# Fitting a nanobody to serine acetyltransferase

How does a binder grip a surface made mostly of loops, where acidic and basic side chains lie close together? A charge that suits one neighbor may repel the next, and nonpolar footholds are small. That is the problem at this site on bacterial serine acetyltransferase, an enzyme of cysteine biosynthesis.

The target sequence is MFSYPGFFAIAVYRFAHELFKNKVPLIPRIWTEFAHSKTGIDIHPGAEIGEHFFIDHGTGIVIGETTVIGKNVKLYQGVTLGALSVTKDLANEKRHPTIEDHVVIYANATILGGKTVIGENSLIGGNVWITESVAPNSMVFHKGLVTVKNKIPGNEPINFVI

The starting nanobody is QVQLQESGGGLVQAGSSLRLACAATGSISSILRMGWYRQAPGKQRGMVAIITGDGFPNYADSVKGRFTISRDNAKNTVYLQMNSLKPEDTATYYCHALTVPNIGGRYKYDDYWGQGTQVTVSS

In silico complex, binder last:
């Protein structure tokens, strides 16, 4: 119950996925879009997700139709599992990534492509942009430079004015 | 379905080189990653080198600089060139393929393993 929006979105997905596998039209998408509207978590009913899937916070998660997720995977808010490009020629192909067992993906990471594999037991740090596969037992981090500039040119430093 | 055929194992002296090959047949279009794992007696099976369908190799730290993985897409074969072999490299080497076939309208990953080939490095 401590991740109620994640639990709800996953539960709806599990029911919708069963209907999707049986080729039921419309209803699976309607159900997952309802869960999306209530939670901010968008899991396409076509995604293949293993046991013990956990979502923490969850707002802004997008999991695309041909995504494959293994067992014991945890996602944080804002994670996108998406396609590199979507054309009519690719609409029926695997175009979303594969996430192997025991992967943890931290907030706002973006992982794209049907050939992209996140290897088992890997940790994907927040705010990364991944379009290439990651080996098993890896840690991926974004290392950015933050620049701070004085917005008020002509003013002396705040601790000393002449 | 994917079948993996390994070759190239054997007994060599320390400092020698050996080249393993793994040919893949069957539903090869579903293969996303191929590579080599090894298992010494009393140890867990561990990754040695892998190469993804998008062409990027990755190596275990213990073999970096000594081993090279490569792929011949025309033959659907992955090679492991093992240079400067050490007694610690003695193990059964297994070819591995990660596949994501479309079966009954579902994409689900599956693993295929070769039978293993023995590499023994004597001092």
């Amino acid at each position: 119950m401590f991740s109620y929006p994640g639990f709800f979105a996953i539960a709806v997905y599990r029911f919708a996925h069963e209907l999707f596998k049986n080729k039921v039209p419309l209803i699976p998408r309607i159900w997952t879009e309802f869960a999306h509207s209530k939670t901010g978590i968008d899991i396409h009913p076509g995604a293949e997700i293993g046991e013990h899937f956990f979502i923490d916070h969850g707002t802004g998660i997008v999991i695309g139709e041909t995504t494959v997720i293994g067992k014991n995977v945890k996602l944080y808010q804002g994670v996108t599992l998406g396609a590199l490009s979507v054309t009519k020629d690719l609409a029926n192909e695997k175009r979303h990534p594969t996430i192997e067992d025991h992967v943890v993906i931290y907030a706002n990471a973006t992982i794209l492509g049907g050939k992209t594999v996140i290897g088992e037991n890997s940790l994907i740090g927040g705010n990364v942009w991944i379009t290439e596969s990651v080996a098993p037992n890896s840690m991926v981090f974004h290392k950015g430079l933050v620049t701070v500039k004085n917005k008020i040119p002509g003013n002396e430093p705040i601790n000393f004015v002449i | 379905q994917v079948q993996l055929q390994e070759s190239g194992g054997g007994l060599v002296q320390a400092g020698s080189s050996l080249r393993l090959a793994c040919a893949a047949t069957g539903s090869i279009s579903s293969i996303l990653r191929m590579g080599w794992y090894r298992q010494a007696p009393g140890k867990q099976r561990g990754m040695v080198a892998i190469i993804t369908g998008d062409g990027f190799p990755n190596y275990a730290d213990s073999v970096k600089g000594r081993f090279t993985i490569s792929r011949d897409n025309a033959k659907n074969t992955v090679y492991l060139q093992m240079n400067s072999l050490k007694p610690e490299d003695t193990a059964t080497y297994y070819c591995h393929a990660l596949t994501v076939p479309n079966i009954g309208g579902r994409y689900k990953y599956d693993d295929y393993w070769g039978q293993g080939t023995q590499v023994t490095v004597s001092s």

Every structure and effect described here comes from computer prediction, with no binding measured. Residues are numbered sequentially along each chain, not by an antibody scheme. All swaps are in the binder, and each mutant is compared with the parent sequence, the best design up to that point.

## CDR3 and its neighboring loops

What does N102Y+R106Q+Y107V do? In the binder's CDR3, Asn102 has no lasting contact, while Arg106 forms a salt bridge with target Glu48 and lies against Lys21. Binder Tyr107 rests on target Thr66 and Lys94 and hydrogen bonds to the backbone of Asn92 and Lys94. Predicted binding is far weaker, and no reliable complex emerges. Losing the bridge and hydrogen bonds together may be too costly.

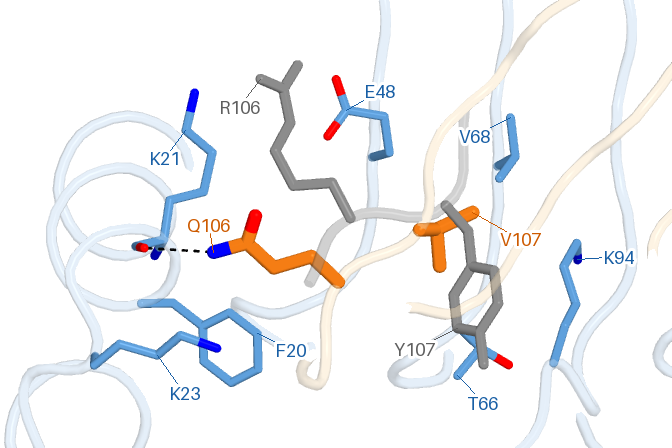
Y107V and R106Q near target Lys21, Glu48, Thr66 and Lys94, with old side chains gray, new ones orange and target residues blue. Only one of the repeated predictions is pictured each time, with dashes for its possible hydrogen bonds; the description keeps to bonds found in a majority of the models.

How does D54F+L98F+Y109R fare? Binder Asp54, in CDR2, only grazes the target around Ser133, and Leu98 sits on target Val117. Binder Tyr109 lies across target Val68, Gly70, Thr98 and Glu100 and hydrogen bonds to Asp101. Predicted affinity falls sharply. With no dependable structure, the three swaps cannot be judged separately.

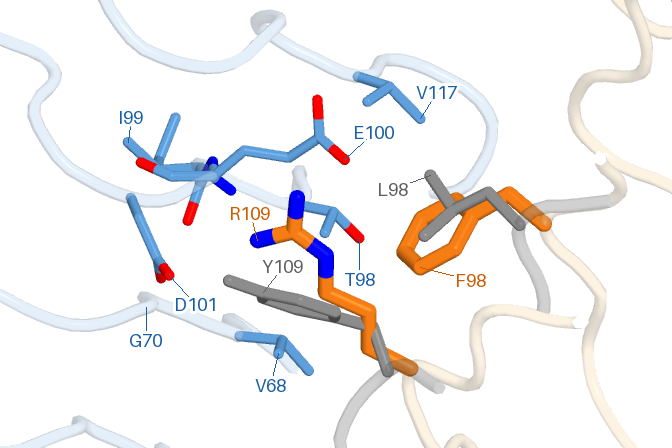
Y109R and L98F overlaid on the parent's pose, near target Val68, Glu100, Asp101 and Val117.

What about R106Q+Y107V, which replaces the partners of target Glu48 and the Asn92–Lys94 loop but keeps binder Asn102? Predicted binding is again much weaker, with the binder's placement uncertain. This pair is enough to upset the starting design without N102Y.

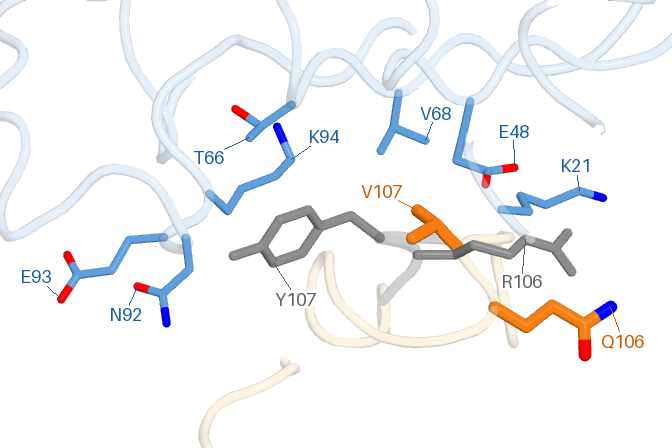
Y107V and R106Q near target Lys21, Glu48, Thr66 and Lys94.

And R106Q alone? The arginine pairs with target Glu48, but also brings its positive charge close to Lys21. Predicted affinity falls. Glutamine still touches Lys21 but forms no salt bridge, and binder Lys108 leaves Glu48, although Val100 reaches target Val68. Here the attraction seems to be worth more than the repulsion costs.

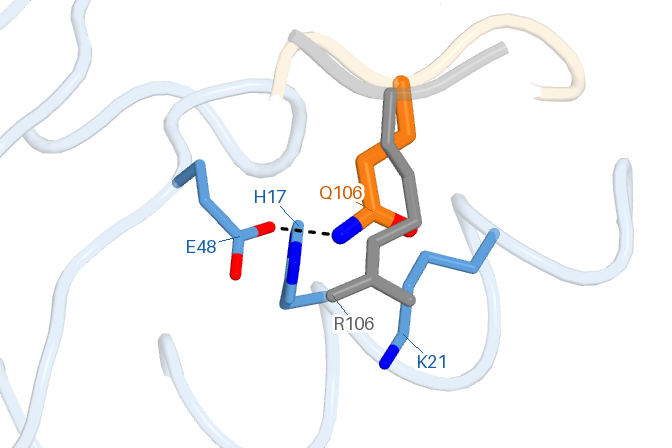
R106Q among target His17, Lys21 and Glu48.

What happens with R33L+L98N? Arg33, in the binder's CDR1, bridges to target Glu100, and Leu98 covers target Val117. Predicted binding is far weaker, and the model finds no convincing fit. Leucine cannot pair with an acid and asparagine is a poor partner for valine, so either could be responsible.

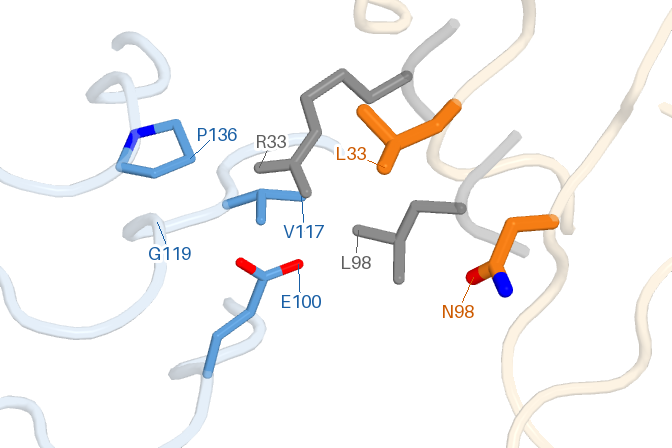
R33L and L98N near target Glu100 and Val117.

How does the interface take T52E+Y107V+Y109W? Binder Thr52 touches target Ser133, while the two tyrosines hydrogen bond to the target's Asn92–Lys94 loop and Asp101. Predicted affinity drops steeply, leaving no trustworthy contacts. Removing both tyrosine hydroxyls while adding an acid near target Glu132 may be too much.

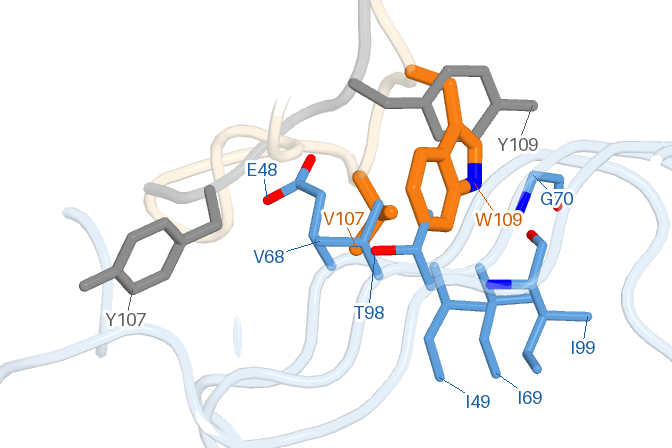
Y109W and Y107V overlaid on the parent's pose, near target Glu48, Val68 and Thr98.

What of R106K+Y107L, at the arginine facing target Glu48 and the tyrosine on Thr66 and Lys94? Predicted binding is much weaker, with no settled pose. Lysine preserves the charge, so suspicion falls on the lost tyrosine, though lysine may also bridge less well than arginine.

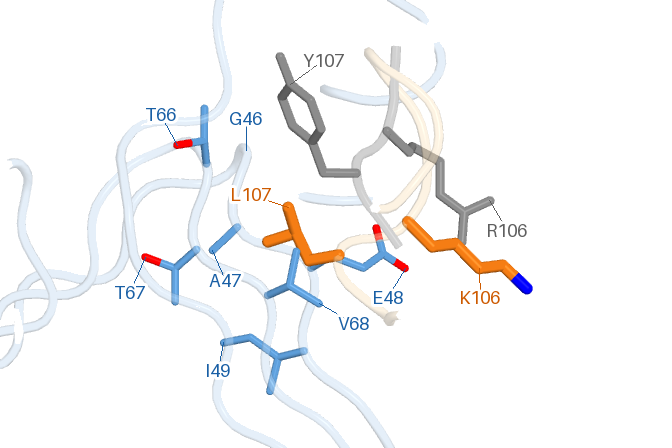
Y107L and R106K overlaid on the parent's pose, near target Glu48, Thr66 and Val68.

Where does V100L+Y107R lead? Both of the original binder residues lean on target Lys94. Predicted affinity falls a long way, and the complex is poorly defined. Arginine might repel that lysine, or leucine might crowd it.

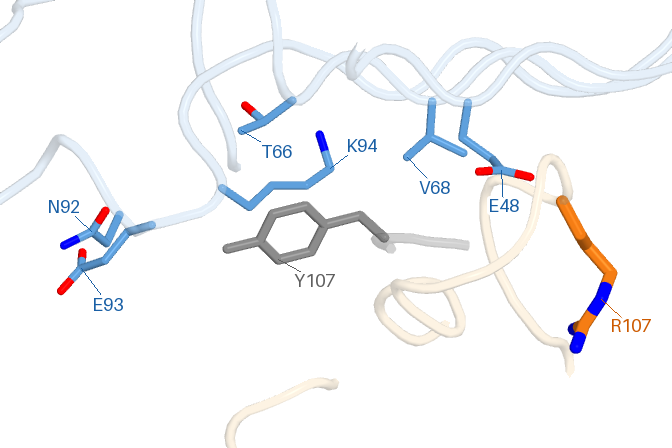
Y107R overlaid on the parent's pose, near target Thr66, Glu93 and Lys94.

## The partners of the target's glutamates

What follows from R33H+F56Y? Binder Arg33 pairs with target Glu100, and Phe56, in CDR2, lies on target Glu132. The mutant's predicted binding is far weaker, without a credible docked structure. Histidine is shorter than arginine and mostly neutral, so a lost salt bridge is plausible, but the added tyrosine hydroxyl is not ruled out.

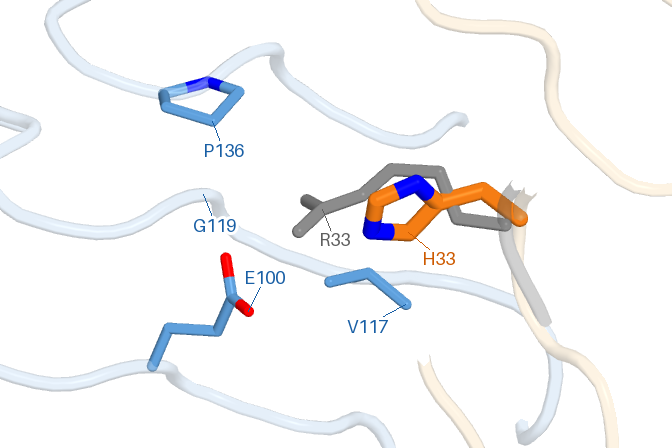
R33H overlaid on the parent's pose, near target Glu100 and Val117.

What does R106E do, reversing the charge that sits between target Lys21 and Glu48? Predicted affinity plunges, and no clear pose remains. In this parent sequence arginine outperforms glutamine, which outperforms glutamate, suggesting that Glu48 governs the local charge preference more than Lys21 does.

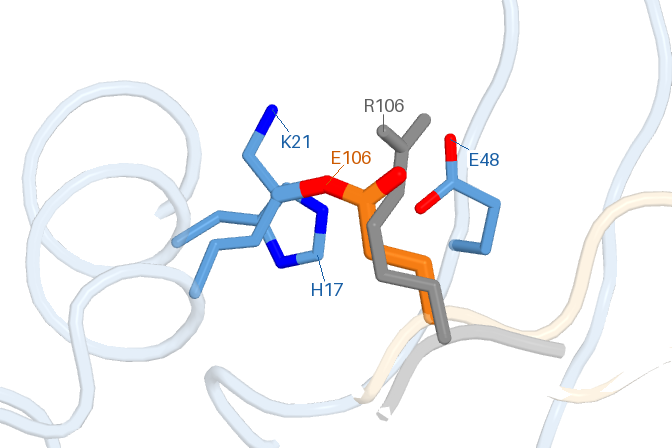
R106E among target His17, Lys21 and Glu48.

How does N102Y+R106Q+Y109R compare? It changes the binder's unengaged Asn102, the arginine paired with target Glu48, and the tyrosine stretching from target Val68 to Asp101. Predicted binding is far stronger, and this mutant becomes the parent sequence. Arg109 forms a salt bridge with target Asp101, Gln106 stays on Lys21, and Tyr102 has no lasting contact. Since R106Q alone was unfavorable, the gain probably involves the other swaps, most plausibly the positive charge beside target Glu100 and Asp101.

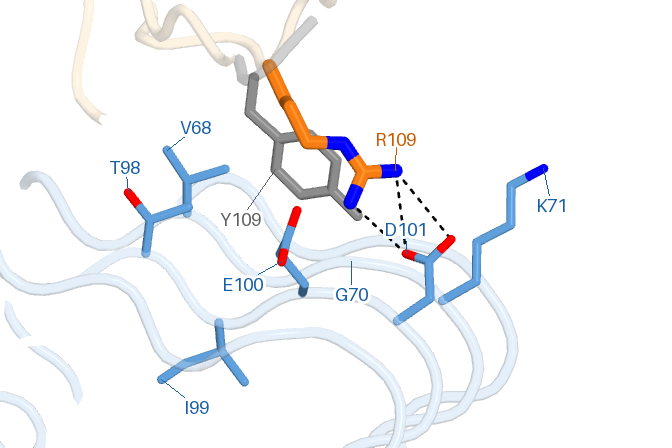
Y109R near target Val68, Thr98, Glu100 and Asp101.

What does F56V+Q106R+Y107N do to this parent sequence? Binder Phe56 touches target Glu132, Gln106 touches Lys21, and Tyr107 holds Thr66 and the Asn92–Lys94 loop. Predicted affinity is about the same, so the swaps are not kept. Arg106 regains the Glu48 bridge, and binder Val56 and Asp54 engage target Ser133. However, Asn107 retains only Lys94, and Arg109 loses Asp101. Gains and losses may cancel.

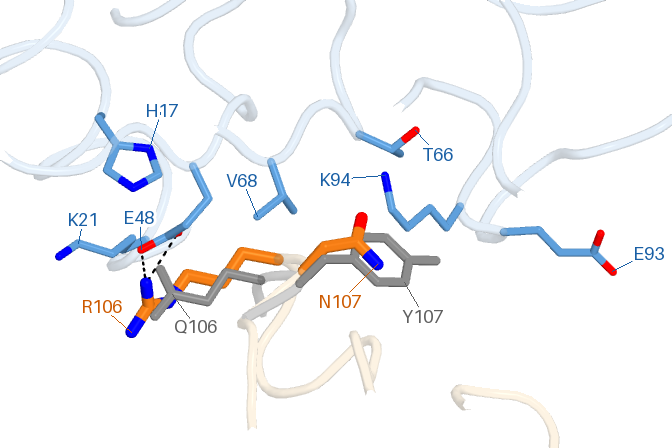
Y107N and Q106R near target Lys21, Glu48, Thr66 and Lys94.

## CDR2, CDR1 and the middle of CDR3

What about F56V by itself, replacing the ring that rests on target Glu132? Predicted binding is essentially unchanged, and the parent sequence stays. Valine makes no persistent contact, while binder Ile50 picks up target Pro136. The ring apparently contributes little.

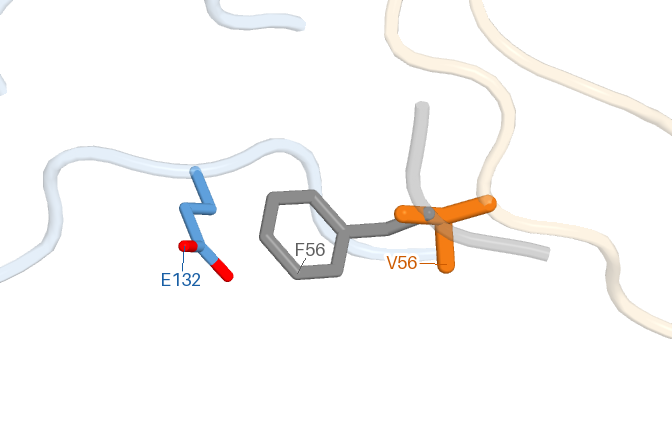
F56V beside target Glu132.

How does L32V+Q106M fare, given that binder Leu32 meets target Val117 and Gln106 meets Lys21? Predicted affinity falls. Val32 still reaches Val117, and Met106 touches target His17 as well as Lys21. These contacts do not explain the decline.

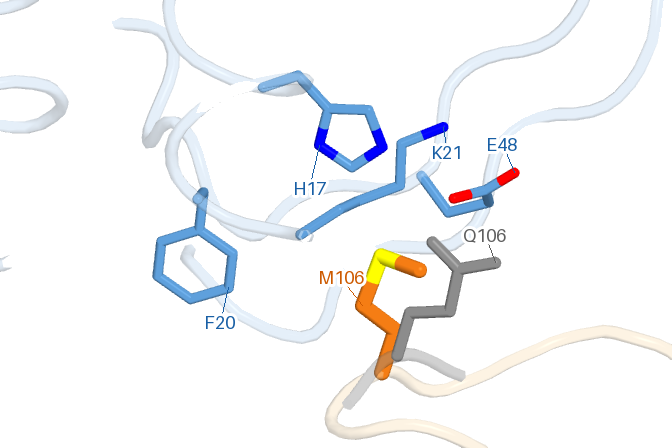
Q106M near target His17, Phe20, Lys21 and Glu48.

What does Y107V do here, where the tyrosine still covers target Thr66 and hydrogen bonds to the Asn92–Lys94 loop? Predicted binding is stronger, and the swap is carried forward. Val107 nestles against target Thr66 and Val68, and binder Tyr102 now reaches Thr66 and Glu93. Arg109 trades target Asp101 for Glu100.

The small side chain probably lets Tyr102 take over the old ring's role. Yet this mutant differs from the unfavorable N102Y+R106Q+Y107V only by Y109R, so the arrangement appears to depend on Arg109 too.

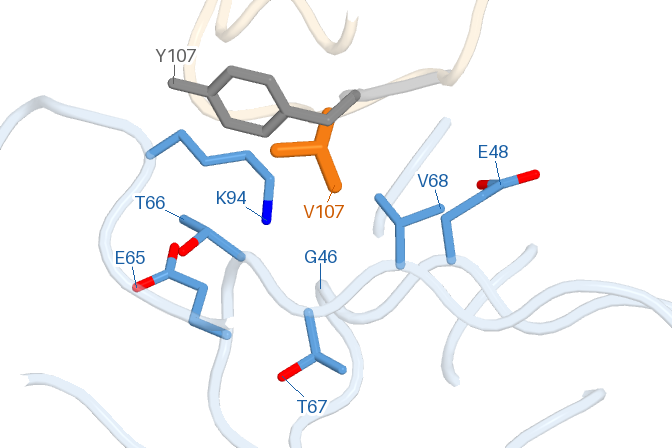
Y107V near target Glu65, Thr66, Val68 and Lys94.

What comes of L32Y+V100D+R109L? Binder Leu32 sits on target Val117, Val100 touches Val68 and Lys94, and Arg109 pairs with Glu100. Predicted affinity falls heavily, with no reliable placement. The lost salt bridge, an acid against Val68 and extra bulk at Val117 are all possible causes.

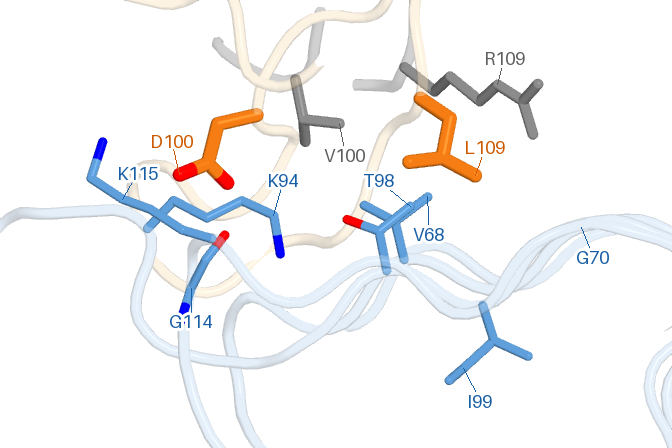
R109L and V100D overlaid on the parent's pose, near target Val68, Lys94 and Thr98.

And F56V+D110N? Binder Phe56 now only brushes target Glu132, and Asp110 has no regular partner. Predicted affinity rises, and both swaps join the parent sequence. Val56 settles on target Ser133, binder Asp54 hydrogen bonds to that serine's side chain and backbone, and Tyr102 hydrogen bonds to target Glu65. Asn110 makes no steady contact, but removing a negative charge may help near an acidic surface. F56V was neutral in an earlier parent, so neither swap can take sole credit.

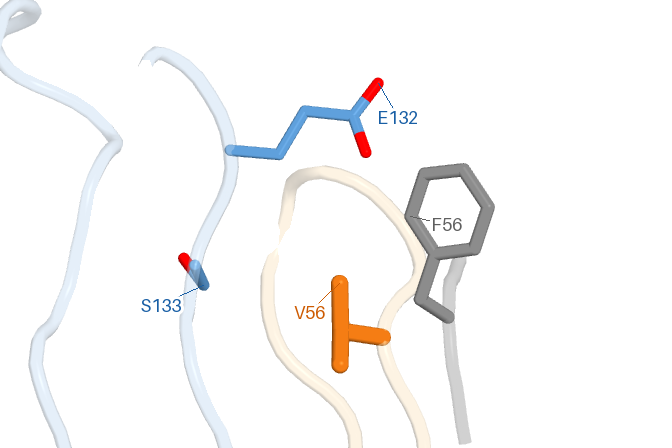
F56V near target Glu132 and Ser133.

What is the effect of I50V+L98F+Y102W? Binder Ile50 touches target Pro136, Leu98 touches Val117, and Tyr102 lies along Thr66 and the Asn92–Lys94 loop while hydrogen bonding to Glu65. Predicted binding is far weaker. Trp102 spreads onto target Ala91 but lacks the hydrogen bond, Val50 loses Pro136, and Phe98 leaves Val117 to graze Thr98. Binder Arg109 switches from target Glu100 to Glu48, and Asn58 leaves Ala135. The interface seems to shift, giving up several well-fitted contacts.

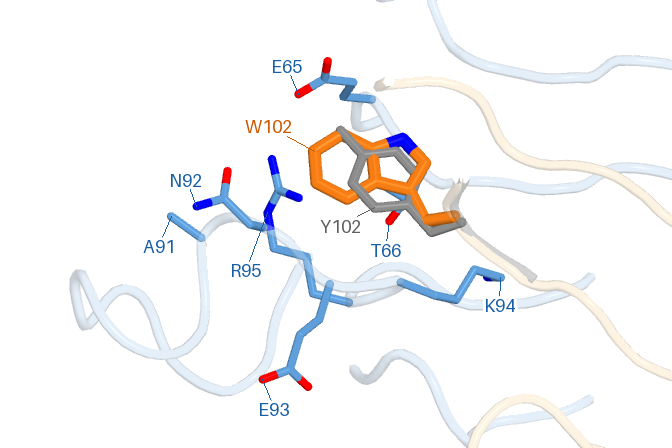
Y102W near target Glu65, Thr66, Ala91 and Lys94.

## What this target wants

The best design carries F56V+N102Y+R106Q+Y107V+Y109R+D110N. Its interface is modelled with confidence, and its predicted binding is far stronger than the starting nanobody's.

Its sequence is QVQLQESGGGLVQAGSSLRLACAATGSISSILRMGWYRQAPGKQRGMVAIITGDGVPNYADSVKGRFTISRDNAKNTVYLQMNSLKPEDTATYYCHALTVPYIGGQVKRNDYWGQGTQVTVSS

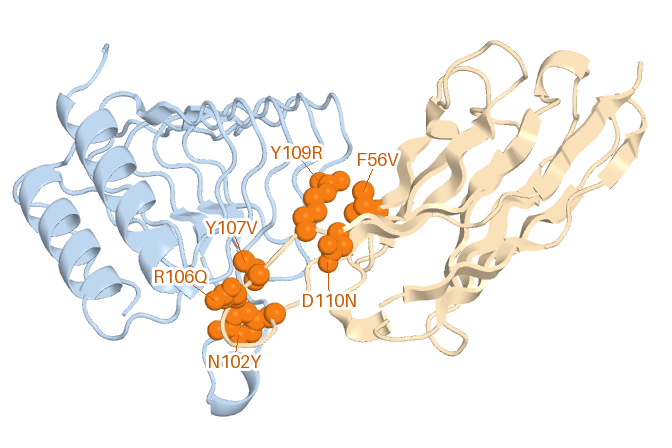
The final complex, with the target pale blue, the binder pale orange and side chains that differ from the start as orange spheres.

The predictions favor positive charge at target Glu100, supplied by binder Arg33 and Arg109. They also favor a tyrosine that can reach the target's Asn92–Lys94 loop. With Arg109 present, Tyr102 can fill that role and hydrogen bond to Glu65, while a compact Val107 covers target Thr66 and Val68. In that setting binder Gln106 suits the helix at target Phe20 and Lys21, hydrogen bonding to its backbone.

Elsewhere, the favored design uses aliphatic side chains: binder Leu32 and Leu98 on target Val117, Val100 on Lys94, and Ile50 on Pro136. Binder Asp54 supplies hydrogen bonds to target Ser133, with small Thr52 and Val56 alongside.

The predictions argue against an acid at binder position 106, and against replacing Tyr107 before Tyr102 and Arg109 are in place. Mutants that remove Arg33, Arg109 or Leu98 also fare poorly, though each carries other swaps, so those warnings are less certain.